# Mutating a minibinder against a bacterial carrier domain

How does a small helical protein cover a greasy patch that has charged groups all around it? Burying hydrocarbon is generally favorable, but stripping water from a charge is costly unless a partner takes the water's place. The target here, a bacterial carrier domain-containing protein, poses this problem with a site where leucine, isoleucine and methionine lie among acids and lysines.

Target sequence: MRILEELEKVLLAEIAVGLGKTSLEPDEDLLEQGIIDSLGLMKLIAFMEKTFDIKIIDEEIIPENFQCLNSMVKLVEQQMQNQAV

Starting binder sequence: SEFVKEGIEVAKELKRVENSGVIDFDALHKVIARVFHLIRKIAKENGVEDPNSVSDPVNKFFEDFHSAVMGDGDLEEEVEKAVEDFISDLRQ

The two are predicted to dock like this:
């Protein structure tokens, strides 16, 4: 739950600020709509690593992992699980 | 410096991907991975093991780097400034 809220918050506050959105649907395609561009993706990855204390490796930087909030939540959860052991 | 040269190479690659007319996401993500590799190298060389400990300088670098790529100015000069500003911020 907190992962989704934190990701939505940064997306609305830092990446999609000019769009006037107050919320994002968890399955809403953020790449196809152009909400996330190259700058947004760089900021988002850095936020994930800092906020959730994880490392996003090169192979995880693929469209499937950043397509929507739910995909990003799954990526973060997987990295927290894999790196906590 | 070698970081400035690498930064310019990565910036030229991002500009080429952005100018292709059709977004090749496989190419885009590879360029982004190179940007993260670059900042990790710069941070390590300047005594910062984890660039996430200095998130404000990293975000400013992303903005300066992206602006250099997307703008019509002198890409090499703007990237040089972005890299040098990042190094300077880390040394403080």
């Amino acid at each position: 739950m907190r992962i989704l809220e934190e990701l939505e918050k940064v997306l609305l506050a830092e990446i999609a600020v000019g769009l006037g959105k107050t919320s994002l649907e968890p399955d809403e395609d953020l790449l196809e709509q152009g909400i996330i561009d190259s700058l947004g993706l760089m900021k988002l990855i850095a936020f994930m690593e800092k906020t959730f204390d994880i490392k996003i490796i090169d192979e995880e930087i693929i469209p499937e992992n950043f397509q929507c909030l739910n995909s990003m939540v799954k990526l973060v959860e997987q990295q927290m699980q894999n790196q906590a052991v | 410096s070698e970081f400035v040269k690498e930064g310019i190479e990565v910036a030229k690659e991002l500009k080429r991907v952005e100018n292709s007319g059709v977004i090749d996401f496989d190419a885009l993500h590879k360029v982004i991975a190179r940007v993260f590799h670059l900042i990790r190298k710069i941070a390590k060389e300047n005594g910062v093991e984890d660039p996430n400990s200095v998130s404000d300088p990293v975000n400013k670098f992303f903005e300066d780097f992206h602006s250099a790529v997307m703008g019509d100015g002198d890409l090499e000069e703007e990237v040089e400034k972005a890299v040098e500003d990042f190094i300077s911020d880390l040394r403080q």

All structures and binding effects described here are computed, not measured.

The 92-residue binder lays its second helix across the target's Leu41, Met42, Ile45 and Ile61. Its third helix reaches the target's Ser38, Leu39 and Lys43. Each round makes one mutation in the best design so far and is judged against that design.

## Round 1: E63D

The predicted outcome of E63D is a complex of about the same stability. Binder Glu63, in helix 3, rests against the target's Lys43 and forms a salt bridge with it. Aspartate, one methylene shorter, keeps the charge pair but gives up the packing. The starting design stays.

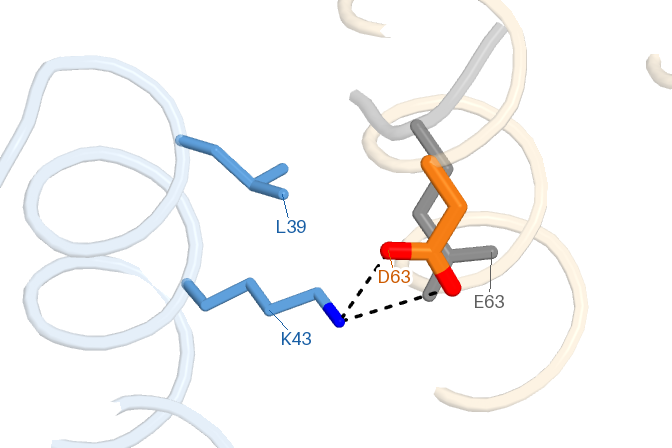
E63D beside target Leu39 and Lys43, with the old side chain in gray, the new one in orange and target residues in blue. Dashes in these pictures mark polar contacts in a single prediction; the discussion ignores those that don't recur across predictions.

## Round 2: D26E

If D26E is applied to the binder, predicted binding goes up sharply. Asp26, in helix 2, has no steady contact with the target, whereas the longer glutamate reaches the target's Pro63. Binder Leu14, Phe25 and His29 also gain contacts with target Ser38, Glu32 and Leu31, respectively, while binder Phe62 leaves target Lys43.

The added packing seems to outweigh bringing a negative charge near the target's Glu64. D26E is carried forward.

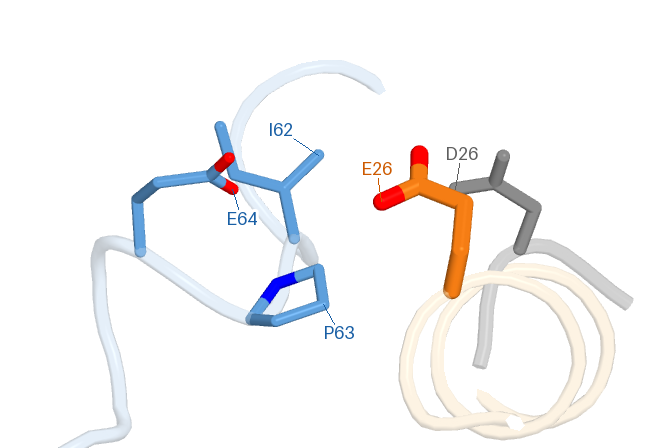
D26E with target Ile62, Pro63 and Glu64.

## Round 3: F36M

If F36M is introduced, binding is expected to stay about the same. In helix 2, Phe36 covers the target's Met42, Ile45, Ala46 and Ile61. Methionine retains only the two isoleucines, but binder Phe62 picks up target Lys43 and Ala46, which may compensate. Phe36 stays.

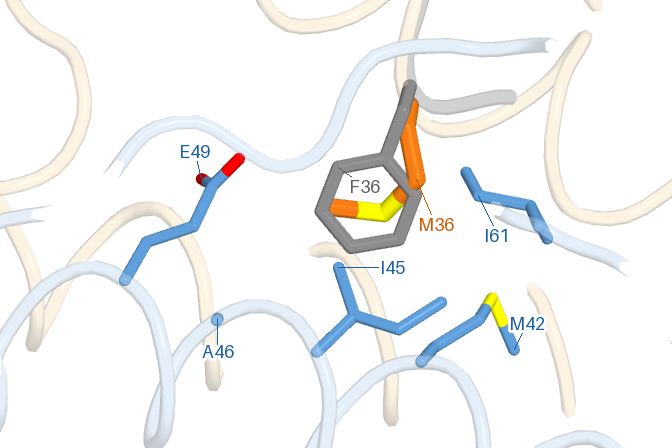
F36M among target Met42, Ile45, Ala46, Glu49 and Ile61.

## Round 4: L28I

L28I destabilizes the modelled complex. Leu28, in helix 2, lies against the target's Ser38, which isoleucine only grazes. Two contacts appear elsewhere, but three gained in round 2 disappear, including that of binder Glu26 with target Pro63. Branching closer to the backbone may shift how the helix sits. The mutation is dropped.

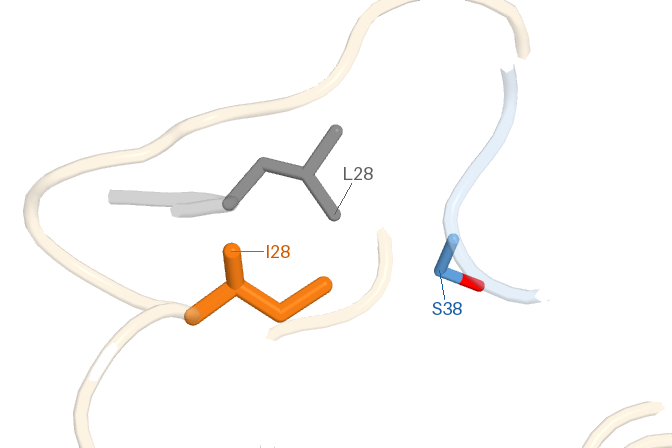
L28I next to target Ser38.

## Round 5: E63D with Glu26 present

When E63D is applied to the design carrying Glu26, predicted binding goes down sharply. Again, aspartate keeps the salt bridge to target Lys43 and loses the packing. This time, binder Leu14, Phe25 and Glu26 also lose their round 2 contacts, although Phe62 gains others.

The arrangement reached with Glu26 may depend on the longer side chain at position 63, so Glu63 stays. A mutation that is neutral in one background can be costly in another.

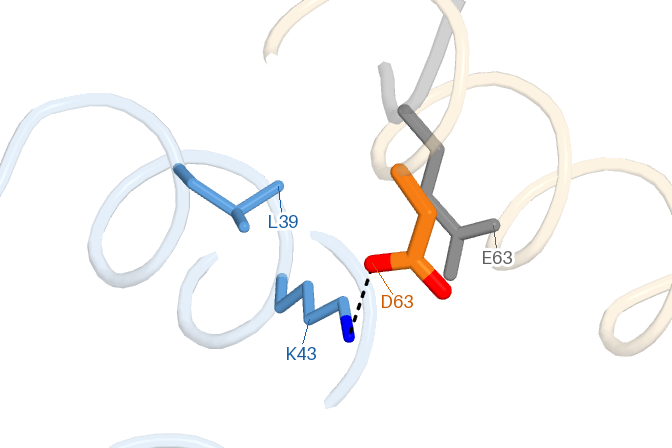
E63D in the Glu26 design, with target Leu39 and Lys43.

## Round 6: F25L

With F25L introduced, binding is predicted to improve. Phe25, in helix 2, touches the target's Leu31, Glu32 and Pro63. Leucine keeps the two nonpolar partners and lets go of the glutamate. A smaller aliphatic group may fit more comfortably here, though no new contact explains the gain. F25L joins D26E in the best design so far.

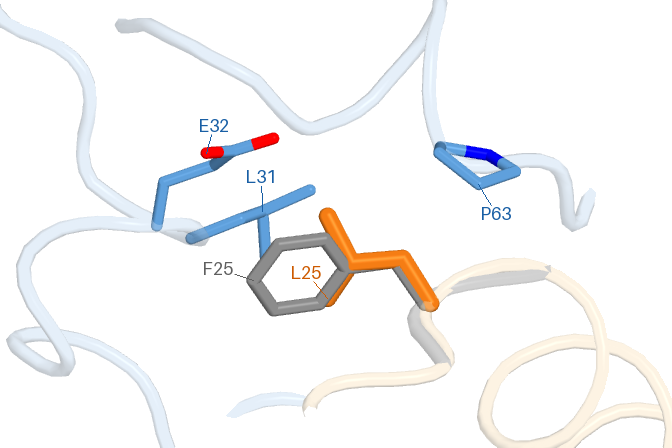
F25L with target Leu31, Glu32 and Pro63.

## Round 7: I32Y

The computed outcome of I32Y is a greatly destabilized complex. Ile32, in helix 2, nestles among the target's Leu41, Met42 and Ile61. With tyrosine, the binder cannot be placed reliably on the target. A large ring with a polar tip is probably too much for this hydrophobic spot, and Ile32 is retained.

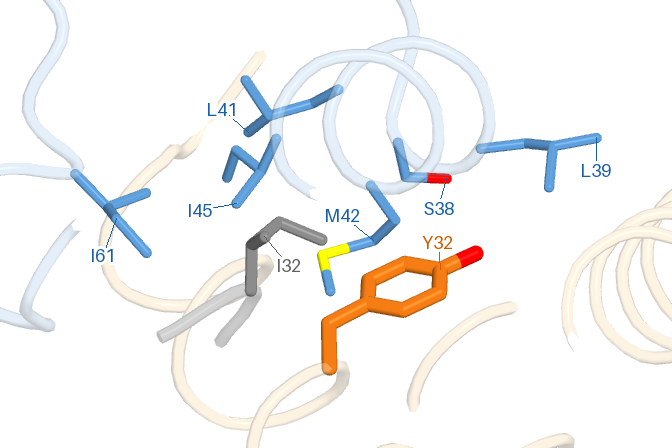
I32Y with nearby target residues, including Leu41, Met42 and Ile61.

## Round 8: H29F

Applying H29F leaves predicted binding flat. His29, in helix 2, already meets the target's Leu31, Leu41, Ile61, Ile62 and Pro63. Phenylalanine keeps them all and adds target Phe66, while binder Leu28 slips off target Ser38. Either ring appears to fill the space adequately, and His29 stays.

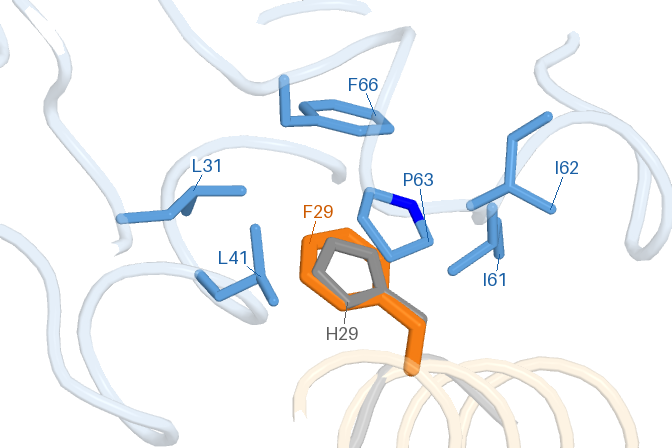
H29F among target Leu31, Leu41, Ile61, Ile62, Pro63 and Phe66.

## Round 9: A33N

If A33N is introduced, modelled binding weakens. Ala33, in helix 2, sits against the target's Asp58 and Ile61. Asparagine preserves both contacts and adds a hydrogen bond to the Asp58 backbone, so the contacts do not explain the loss. Crowding, or removing water from the amide, may cost more than the bond returns. Ala33 is kept.

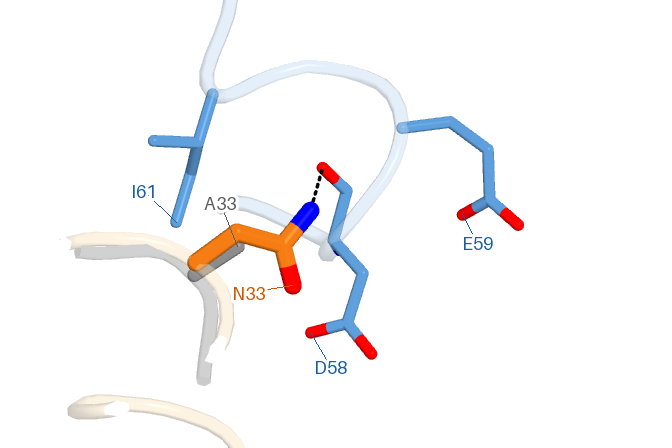
A33N near target Asp58, Glu59 and Ile61.

## Round 10: F62R

F62R is predicted to destabilize the complex severely. Phe62, in helix 3, touches the target's Met42, and so does arginine. However, binder Val35 loses Met42, Asn52 loses its hydrogen bond to the backbone of target Glu49, and Glu63 no longer packs against target Lys43. A charge beside the methionine plausibly unsettles the surrounding interface. Phe62 remains.

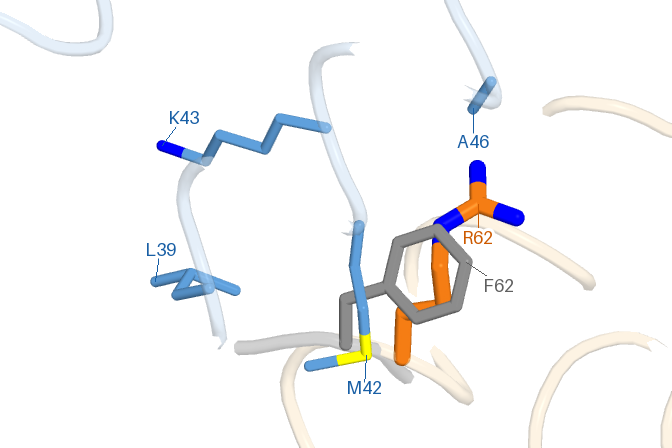
F62R with target Leu39, Met42, Lys43 and Ala46.

## Round 11: V35W

If V35W is applied, computed binding falls steeply. Both side chains reach the target's Met42 from helix 2. Tryptophan brings some new contacts elsewhere, but binder His29 parts from target Leu31, and Asn52 and Glu63 suffer the same losses as in round 10. The bulky indole probably forces its neighbors out of position. Val35 stays.

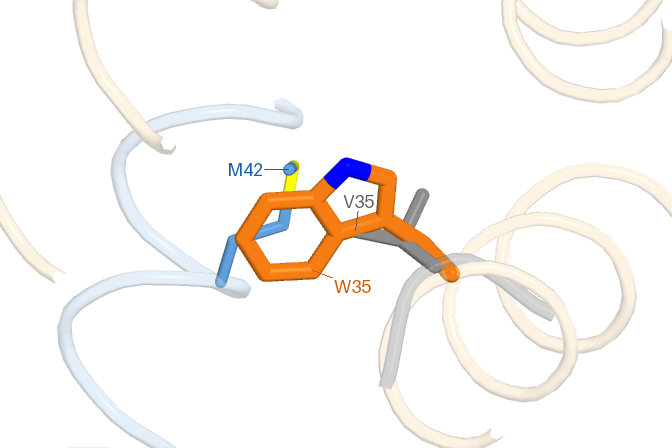
V35W beside target Met42.

## Round 12: E26Y

Introducing E26Y leaves expected binding about the same. Tyrosine keeps the contact with target Pro63 and adds packing and a hydrogen bond to target Glu64. Since glutamate and tyrosine both reach Pro63 and aspartate does not, reach seems to matter more than charge here. Glu26 is retained.

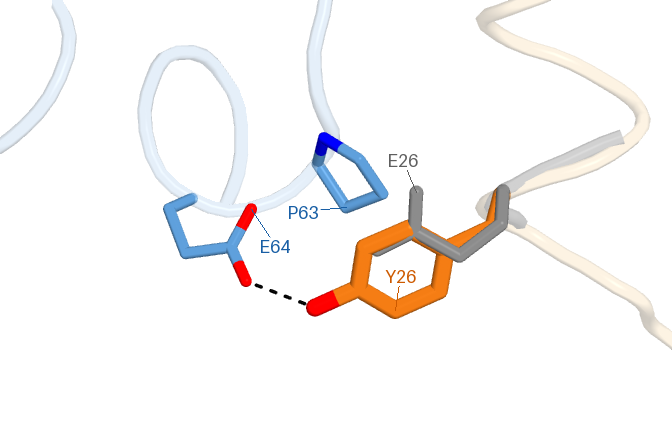
E26Y with target Pro63 and Glu64.

## Round 13: F36K

The predicted outcome of F36K is a less stable complex. Lysine forms a salt bridge with target Glu49 and a hydrogen bond to the backbone of target Ile56, but of the ring's nonpolar partners it keeps only Ile45. Binder Arg40 loses its own links to target Ile56 and Asp58, and Asn52 loses its hydrogen bond.

The new polar bonds thus come at the expense of existing ones. Together with the tolerated methionine, this suggests that position 36 needs a hydrophobic side chain. Phe36 stays.

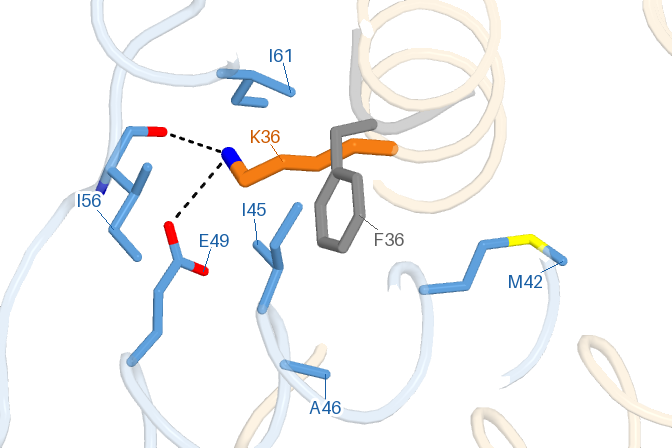
F36K among target Met42, Ile45, Ala46, Glu49, Ile56 and Ile61.

## Round 14: L28K

With L28K applied, predicted binding holds level. Lysine maintains leucine's contact with the target's Ser38, which binder Ile32 now touches too. Unlike isoleucine, neither leucine nor lysine branches at its first side-chain carbon, so shape may count for more than polarity here. The mutation is not adopted.

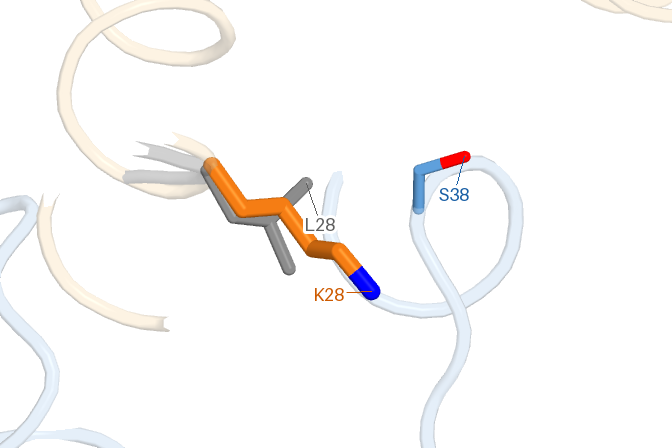
L28K next to target Ser38.

## Round 15: H66F

If H66F is introduced, binding is predicted to weaken greatly. His66, in helix 3, hydrogen-bonds to the target's Ser38 and lies against both Ser38 and Leu39. The phenylalanine variant yields no trustworthy bound structure, so the cause is uncertain, but a wholly nonpolar ring may be a poor neighbor for the serine. His66 is kept.

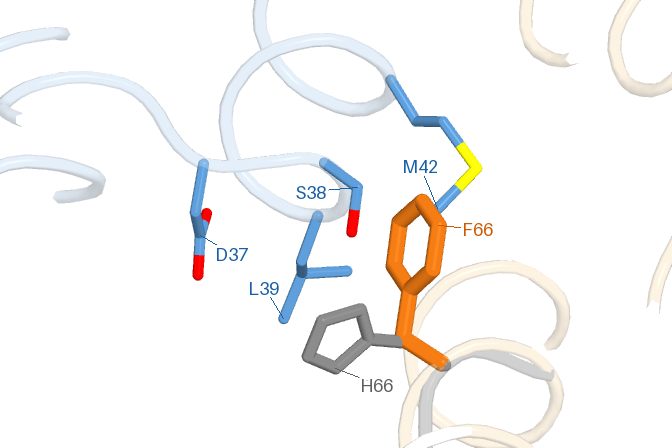
H66F laid onto the earlier design's pose, with target Asp37, Ser38, Leu39 and Met42.

## Round 16: N52V

N52V leaves the computed stability of the complex essentially unchanged. Asn52, in a binder loop, touches the target's Glu49 and Lys50 and hydrogen-bonds to the Glu49 backbone. Valine gives up the bond and Lys50 but gains target Ala46, apparently an even trade. Asn52 remains.

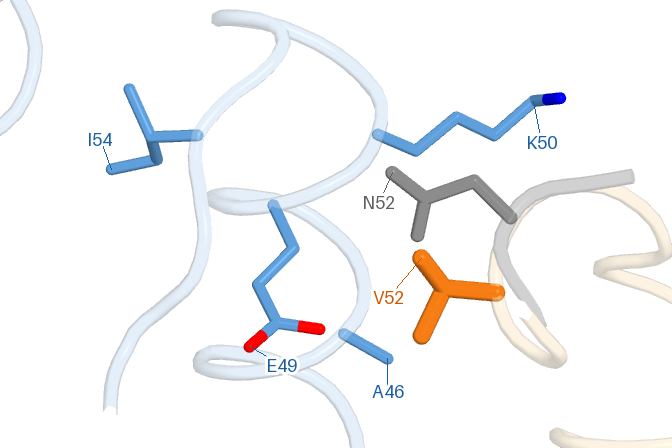
N52V near target Ala46, Glu49, Lys50 and Ile54.

## Round 17: H66Y

If H66Y is applied, modelled binding stays flat. Tyrosine rests on the target's Ser38 and Leu39 without histidine's hydrogen bond, so losing that bond cannot alone explain the phenylalanine result. Both tolerated rings carry a polar group, which may be what this position needs. His66 stays.

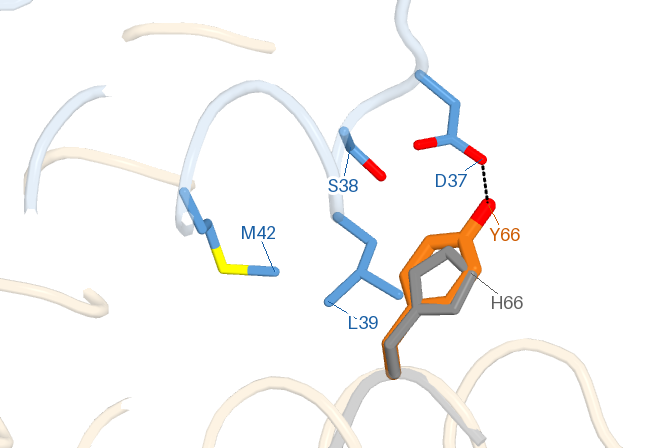
H66Y with target Asp37, Ser38, Leu39 and Met42.

## Round 18: N52K

With N52K introduced, binding is expected to remain about the same. Lysine still touches the target's Glu49 and Lys50, moves the backbone hydrogen bond to target Ile54, and adds a salt bridge with target Asp53. Such bonds from a loop may earn little because water competes for them. The mutation is not carried forward.

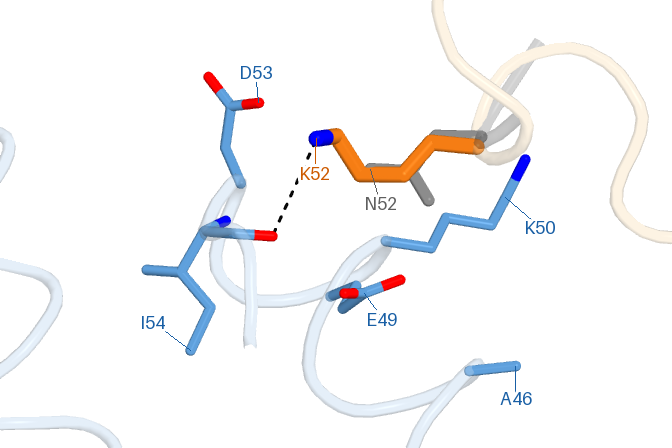
N52K near target Ala46, Glu49, Lys50, Asp53 and Ile54.

## The resulting design: F25L and D26E

The best design overall carries F25L and D26E, neighbors in helix 2. It is predicted to bind far better than the start, and its interface is modelled with confidence.

Final binder sequence: SEFVKEGIEVAKELKRVENSGVIDLEALHKVIARVFHLIRKIAKENGVEDPNSVSDPVNKFFEDFHSAVMGDGDLEEEVEKAVEDFISDLRQ

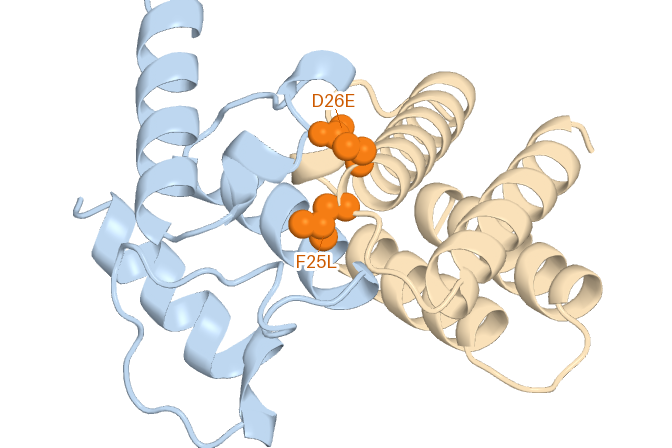
The final complex, with the target in pale blue, the binder in pale orange, and binder Leu25 and Glu26 as orange spheres.

## What this target wants from a binder

The predictions favor a closely fitted hydrophobic center, with binder Ile32, Val35, Phe36 and Phe62 gathered around the target's Met42. Methionine can serve at position 36, but large aromatics at 32 or 35 and positive charges at 36 or 62 are best avoided. Position 29 accepts a histidine or phenylalanine ring, and position 33 does better with small alanine than with asparagine.

The predicted gains lie around the target's Pro63, which favors leucine at binder position 25 and a side chain long enough to reach it from 26. Nearby, position 28 prefers leucine or lysine to isoleucine. In helix 3, the models favor a ring with a polar group at 66 and, once Glu26 is present, the full length of Glu63 against target Lys43.

Binder Glu18 and Arg40 supply further polar contacts, though neither is tested, and loop position 52 tolerates quite different side chains. Added hydrogen bonds and salt bridges bring no predicted gain in these rounds, so the fit of the existing packing deserves priority.